Mutating a minibinder against a Kangiella sulfur relay protein

The target, a DsrH/TusB family sulfur relay protein from Kangiella, offers a strand edge beside a helix. The chemical problem is to satisfy exposed backbone hydrogen-bonding groups while covering a neighbouring surface that mixes greasy and polar side chains. All structures and outcomes here are computed, with effects judged by comparing modelled interfaces, and nothing is measured.

Target: MKTLYILNNPQLFNQCSSAMNEEDALLLIENAVLLSDQLEPRPNYFVLEEDLIARGLNNNLEWQTKNYEGFVQLTLDCDKSVSWL

Starting binder: MSELIASMELGELTLKNGEKVPALEIRTKDGYVFVHVVENEEEAEFIAGLFSDPEVLEVVKEHIAALARMSPKHIVAYLEQNYGIKVSRRFQ

The two are predicted to dock like this:
């Protein structure tokens, strides 16, 4: 079972990540996209492009991005999602 | 219960350190599962109310994955801004 974790509060990353298994996916949205400038990218980490643009962030560490359409597809590729908001 | 939602249950997620956090689990009739981590029972009731509202569900049919993952305040703002739907807030 692959679970998508969705995080909007950067202060809750450690709590959210401690619930994840290695095969699970993480999508950063809203203010949590700031973590894409702080944490190393991973193959299962994604950041919402619209929220990077809204905050003027350049994605300098080259995290994988998803737009809204990609967000929907990522959700459908998983069996379950957990919103850590 | 609506025609889209099979069940809504308040439960817990267990962290690697053994700590437990409350979470509302929502199952759709077509078998999808989405979970909202909540701070308390009042927040869980608010989220459950959103997914029980027929007007919200009419919009959600097309965008369920995206709307179900937004925080309650962002769902309300999104619905008001993009569809003109005013969501009632019973405990405000």
């Amino acid at each position: 079972m692959k679970t998508l974790y969705i995080l909007n509060n950067p202060q809750l990353f450690n709590q959210c990540s401690s619930a994840m298994n290695e095969e699970d996916a993480l999508l950063l949205i809203e203010n949590a996209v700031l973590l894409s400038d702080q944490l190393e990218p991973r193959p299962n980490y994604f950041v919402l492009e619209e929220d990077l643009i809204a905050r003027g962030l350049n994605n300098n560490l080259e995290w994988q991005t998803k737009n809204y359409e990609g967000f929907v597809q990522l959700t459908l590729d998983c069996d379950k999602s957990v919103s850590w908001l | 219960m609506s025609e889209l939602i099979a069940s809504m249950e308040l439960g817990e997620l267990t962290l690697k350190n053994g700590e437990k956090v409350p979470a509302l689990e929502i199952r759709t009739k077509d078998g999808y599962v989405f979970v909202h981590v909540v701070e308390n029972e009042e927040e869980a009731e608010f989220i459950a109310g959103l997914f029980s509202d027929p007007e919200v569900l009419e919009v959600v049919k097309e965008h369920i994955a995206a709307l179900a993952r937004m925080s309650p305040k962002h769902i309300v703002a999104y619905l008001e801004q993009n569809y003109g739907i005013k969501v009632s807030r019973r405990f405000q």

The binder's third strand pairs with target Ser81 and Ser83, while binder Leu13, Leu15, Val21 and Val37 gather on target Trp84. Every mutation is on the binder and is made in the current lead, initially the starting design.

The variant with leucine in place of Val35, methionine in place of His36 and glycine in place of Arg69 is predicted to bind less avidly than the current lead. Val35 pairs with the target strand, His36 rests on target Ser83, and Arg69 only grazes the target. The variant has no reliable pose to explain the loss.

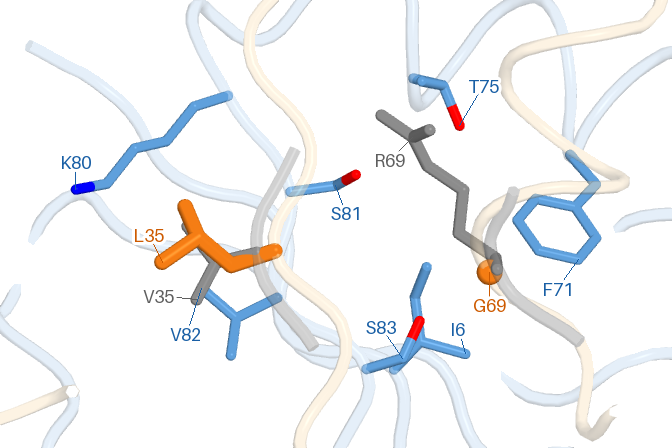
Leucine in place of Val35 and glycine in place of Arg69 near target Ile6 and Ser81 to Ser83, with old side chains gray, new ones orange and target residues blue. Throughout, dashed lines are the polar contacts of just the one model drawn; the text follows the consensus of the predictions, so the two can differ.

Leucine in place of Val35, phenylalanine in place of Ala66 and glycine in place of Arg69 render the binder more potent in the prediction. Leu35 preserves the strand pairing and the packing on target Val82. Where Ala66 merely brushes target Val72, Phe66 lies against target Tyr68, plausibly burying more nonpolar surface. Since the previous variant shares the other mutations, the difference lies in adding Phe66, retaining His36, or both. This becomes the current lead.

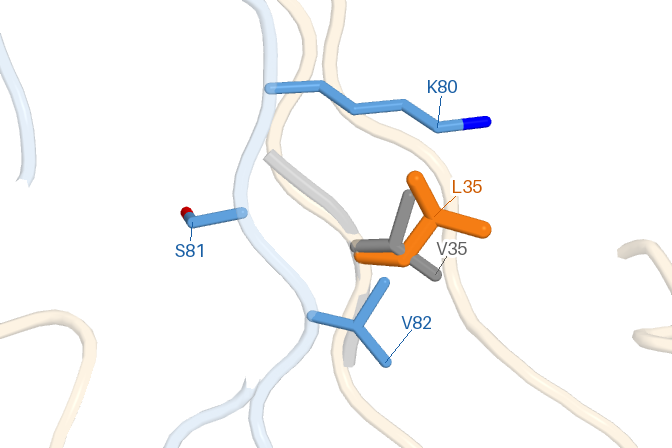
Leucine in place of Val35 beside target Lys80, Ser81 and Val82.

What leucine in place of Val21, threonine in place of Tyr32 and aspartate in place of Val33 produce is much weaker predicted binding. In the lead, Val21 touches target Trp84, Tyr32 hydrogen-bonds to the backbone of target Thr75, and Val33 pairs with target Ser81. No convincing pose emerges. Aspartate is a poor strand former and may upset the pairing.

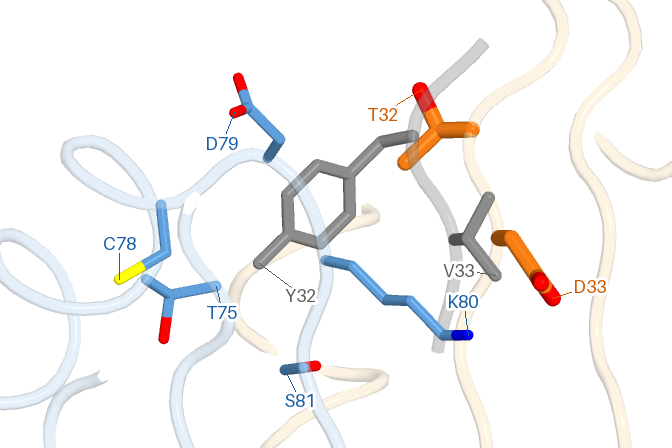
Aspartate in place of Val33 and threonine in place of Tyr32 near target Thr75 and Cys78 to Ser81.

For alanine in place of Glu19, phenylalanine in place of Leu35 and asparagine in place of Phe66, predicted affinity is far lower. Glu19 hardly reaches the target, so crowding at target Val82 or losing the ring against target Tyr68 seems likelier to matter, though the pose is too uncertain to tell.

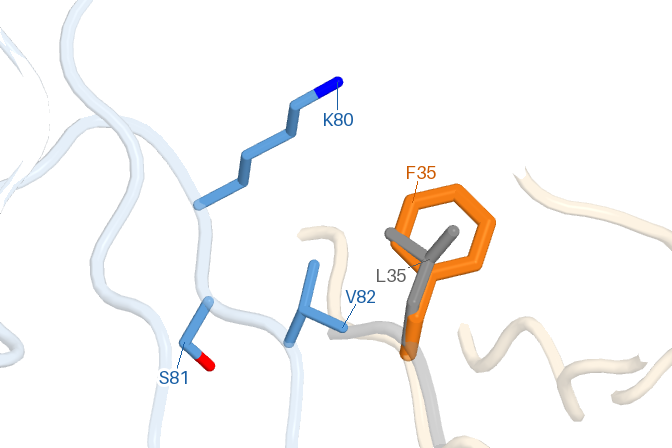
Phenylalanine in place of Leu35 beside target Lys80, Ser81 and Val82.

With glutamine in place of Tyr32, isoleucine in place of Phe66 and lysine in place of His74, the binder is expected to bind more loosely. Lys74 adds a salt bridge to target Glu30, but Gln32 loses the tyrosine's hydrogen bond and packing, and Ile66 contacts target Val72 instead of Tyr68. The charge pair apparently cannot make up for the lost aromatic contacts.

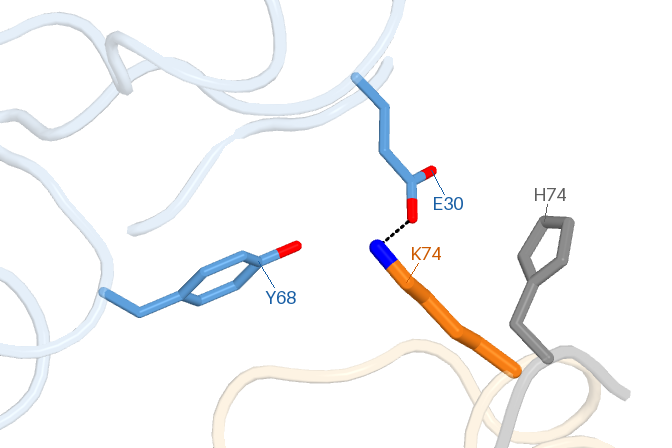
Lysine in place of His74 near target Glu30 and Tyr68.

Binding is next computed for glutamine in place of Tyr32, threonine in place of Leu35 and isoleucine in place of Met70, and the result is a loss. Met70 only skims target Leu85 in the lead, and the variant cannot be placed confidently. Gln32 recurs from the previous variant, which casts suspicion on it without isolating it.

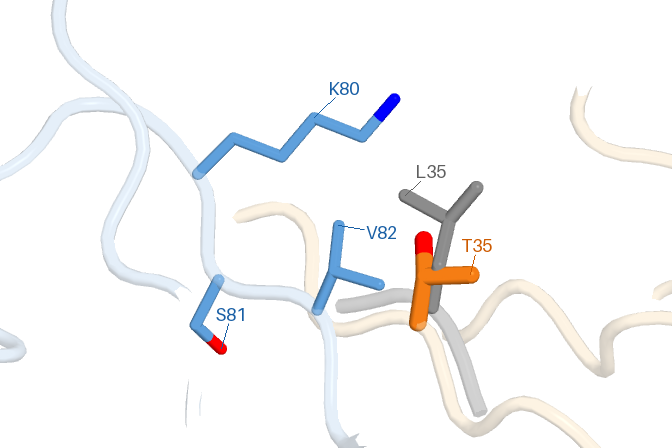
Threonine in place of Leu35 beside target Lys80, Ser81 and Val82.

The variant with methionine in place of His36, histidine in place of Ala65 and tyrosine in place of Phe91 is predicted to bind more avidly. Ala65 reaches only target Thr75, whereas His65 spreads over Val72, Thr75 and Leu76 of that helix and forms a backbone hydrogen bond to Thr75. Met36 makes little contact and Tyr91 nothing lasting. Binder Gly69 and Ser71 gain backbone hydrogen bonds to target Asn8 and Glu30, although binder Leu15 and Lys16 lose some contacts. A better-seated loop is a plausible explanation, and all three mutations carry forward.

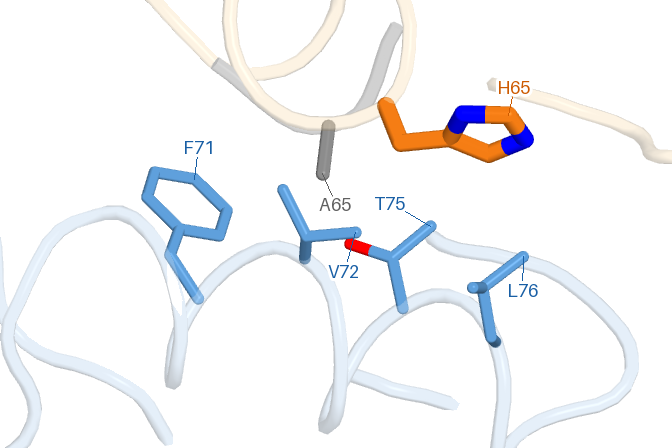
Histidine in place of Ala65 beside target Phe71, Val72, Thr75 and Leu76.

Glutamine in place of Leu13, glutamine in place of His65 and isoleucine in place of Pro72 render the binder far less potent in the model. Gln13 still touches target Trp84, and position 72 stays marginal. Gln65 retains only target Leu76, and the loop's bonds to target Asn8 and Glu30 disappear, suggesting that the histidine ring helps position the loop.

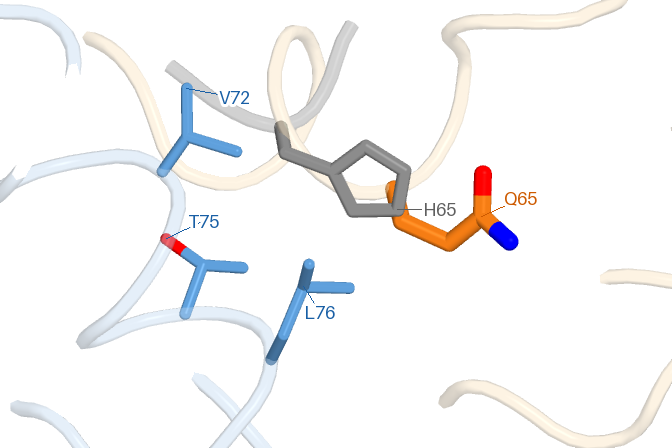
Glutamine in place of His65 beside target Val72, Thr75 and Leu76.

What arginine in place of Lys20, phenylalanine in place of Tyr32 and serine in place of His74 produce is essentially unaltered predicted binding. Position 20 has no lasting contact, and Ser74 keeps the hydrogen bond to target Glu30. Phe32 gives up the tyrosine's bonds to the target backbone and most of its packing, with no evident net cost. The lead stays.

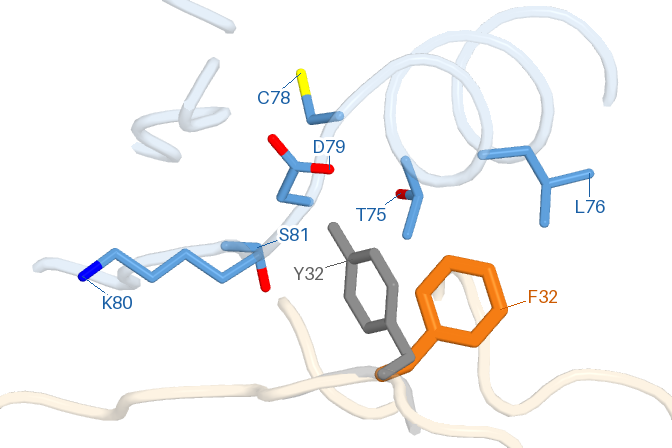
Phenylalanine in place of Tyr32 near target Thr75, Leu76 and Cys78 to Ser81.

For phenylalanine in place of Tyr32, leucine in place of Val60 and proline in place of Ser88, predicted affinity is lower. Phe32 lies on target Thr75 and Lys80 without hydrogen bonds, and positions 60 and 88 remain off the interface. Binder His65 and Gly69 lose backbone bonds to target Thr75 and Asn8, so the cost may be indirect.

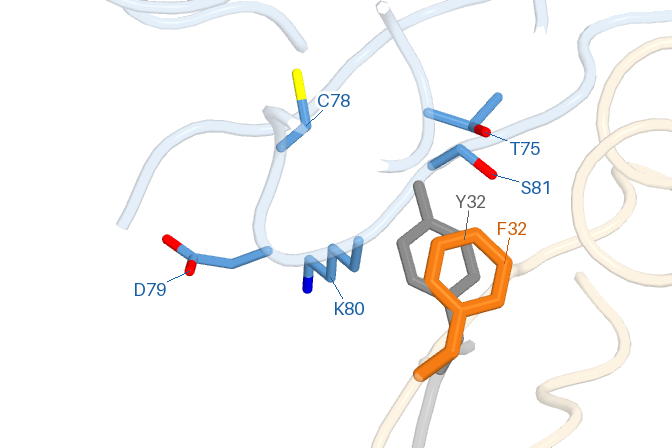
Phenylalanine in place of Tyr32 near target Thr75, Asp79 and Lys80.

With arginine in place of Lys20, leucine in place of Val60 and serine in place of His74, the binder is expected to bind more tightly. Only Ser74 touches the target steadily, keeping the hydrogen bond to Glu30 without the histidine's packing. The contacts do not explain the gain. This becomes the current lead.

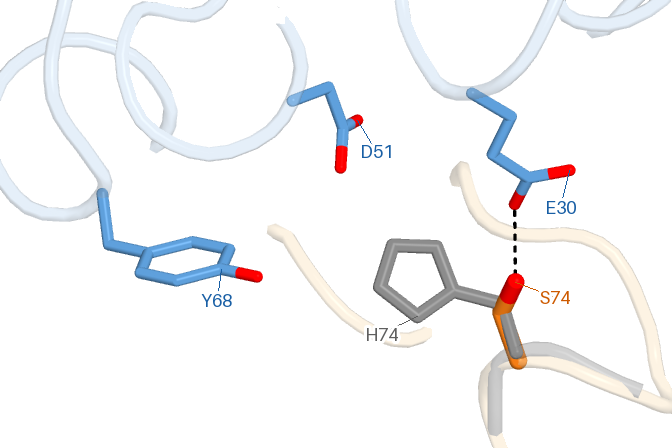
Serine in place of His74 near target Glu30, Asp51 and Tyr68.

Binding is computed for lysine in place of Tyr32, lysine in place of Phe66 and arginine in place of Gly69, and the result is a large loss. Arg69 forms salt bridges with target Glu30 and Asp51, and Lys32 still bonds to the target backbone. However, Lys66 abandons the patch of target Tyr68, Phe71 and Val72 that Phe66 covers, and binder His65 leaves target Thr75. A charged side chain probably suits that nonpolar patch poorly.

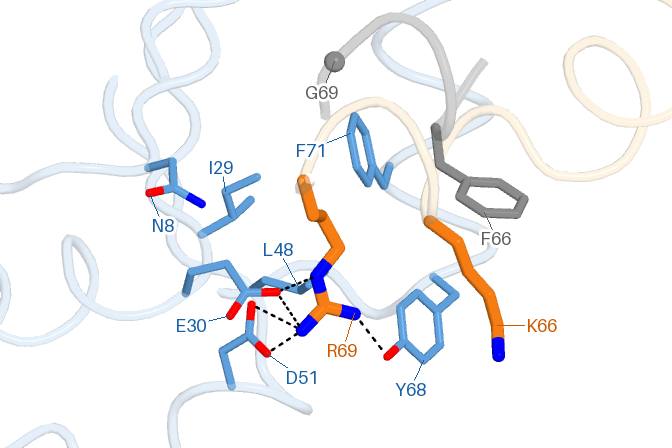
Arginine in place of Gly69 and lysine in place of Phe66 near target Glu30, Asp51, Tyr68 and Phe71, with the old binder laid onto the new pose.

The variant with threonine in place of Leu35, arginine in place of Gly69 and valine in place of Ser74 is predicted to bind about as well as the current lead. Thr35 maintains the strand pairing, as expected of bonds made by backbone. Arg69 trades the glycine's bond to target Asn8 for one to Ser81 and packing on Ile6 and Thr75, while Val74 touches target Glu30 without bonding. Gains and losses seem to cancel, and the lead stays.

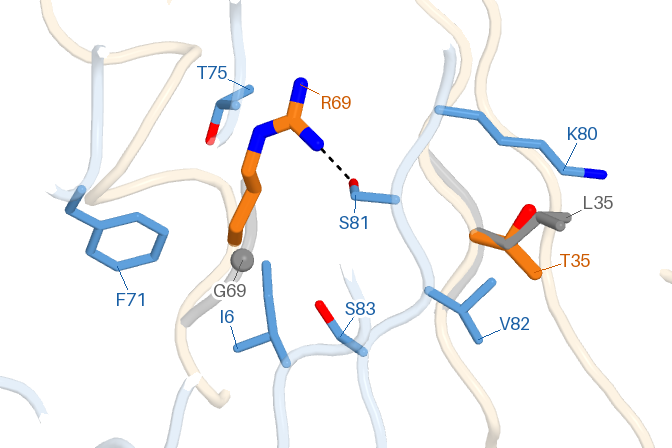
Arginine in place of Gly69 and threonine in place of Leu35 near target Ile6, Thr75 and Ser81 to Ser83.

Phenylalanine in place of Leu10 and phenylalanine in place of Tyr32 render the binder more potent in the prediction. Phe10 makes no steady contact. Without the hydroxyl, the ring at 32 leaves target Cys78, Asp79 and Lys80 and settles on Thr75 and Leu76, a reasonable home for a nonpolar group. Given its mixed earlier showing, Phe32 cannot take sole credit. Both mutations carry forward.

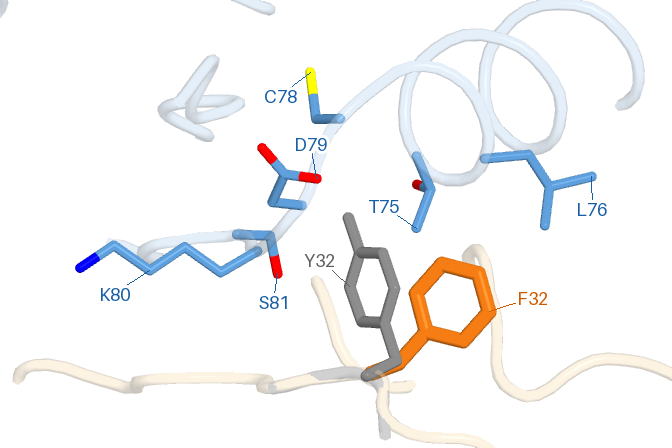
Phenylalanine in place of Tyr32 near target Thr75, Leu76, Asp79 and Lys80.

What alanine in place of Val21, alanine in place of Val37 and tyrosine in place of Phe66 produce is much weaker predicted binding. Val21 is peripheral by now, but Val37 pairs with the target strand and leans on Trp84. Trimming it, or bringing a hydroxyl to the patch under Phe66, could be responsible, but there is no trustworthy pose to decide.

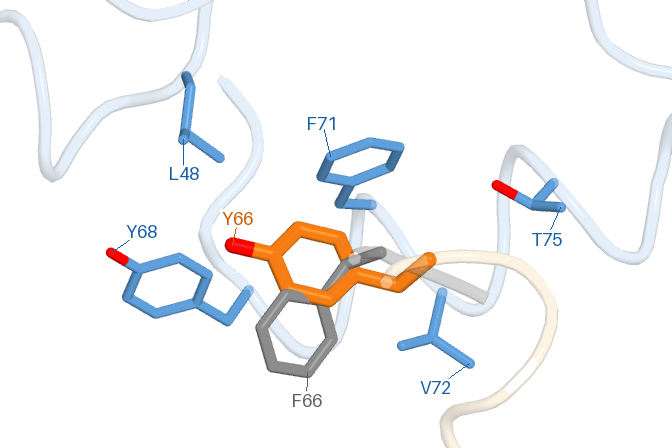
Tyrosine in place of Phe66 near target Tyr68, Phe71 and Val72.

For tyrosine in place of Phe32 and arginine in place of Gly69, predicted affinity is far lower. Arg69 again reaches target Ile6, Thr75 and Ser81, while Tyr32 loses steady contact and binder His65 stops packing on Thr75. These residues coexist earlier without a net penalty, so any competition around Thr75 presumably depends on context.

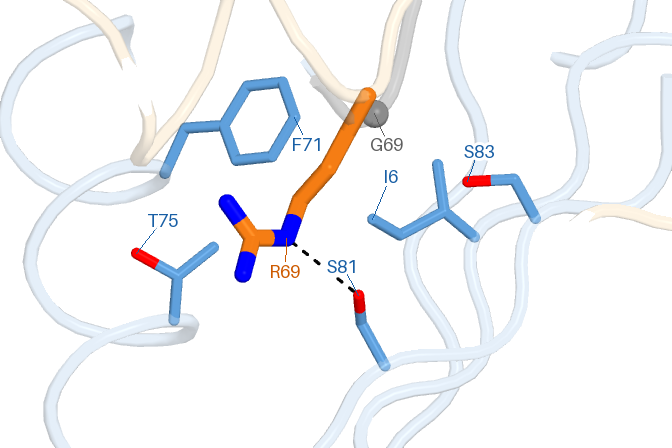
Arginine in place of Gly69 near target Ile6, Thr75, Ser81 and Ser83.

The best design overall is the lead that gains Phe10 and Phe32, and also carries Arg20, Leu35, Met36, Leu60, His65, Phe66, Gly69, Ser74 and Tyr91. Its modelled interface is confident, and it is predicted to bind far better than the start.

Final binder: MSELIASMEFGELTLKNGERVPALEIRTKDGFVFLMVVENEEEAEFIAGLFSDPEVLEVLKEHIHFLAGMSPKSIVAYLEQNYGIKVSRRYQ

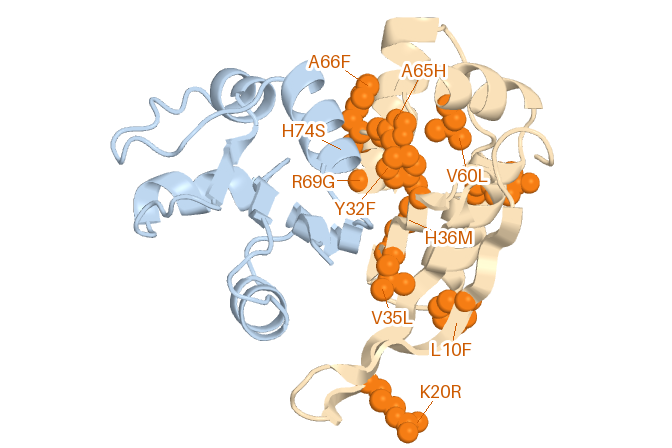
The final complex, with the target pale blue, the binder pale orange and side chains that differ from the start as orange spheres.

The predictions favor a binder whose positions 33, 35 and 37 pair with the target edge from Ser81 to Leu85, with valine at 33 and 37, a modest side chain at 35, and Leu15 and Val37 against target Trp84. They favor rings over the target helix: histidine at 65, phenylalanine at 66 and, depending on context, phenylalanine or tyrosine at 32. Glycine at 69 and serine at 71 and 74 supply hydrogen bonds to target Asn8, Ser83 and Glu30. With the caveat that no mutation is tested alone, they argue against aspartate or a bulky ring at the pairing positions, against replacing the helix-covering rings with flexible polar side chains, and against buying salt bridges at the price of that packing.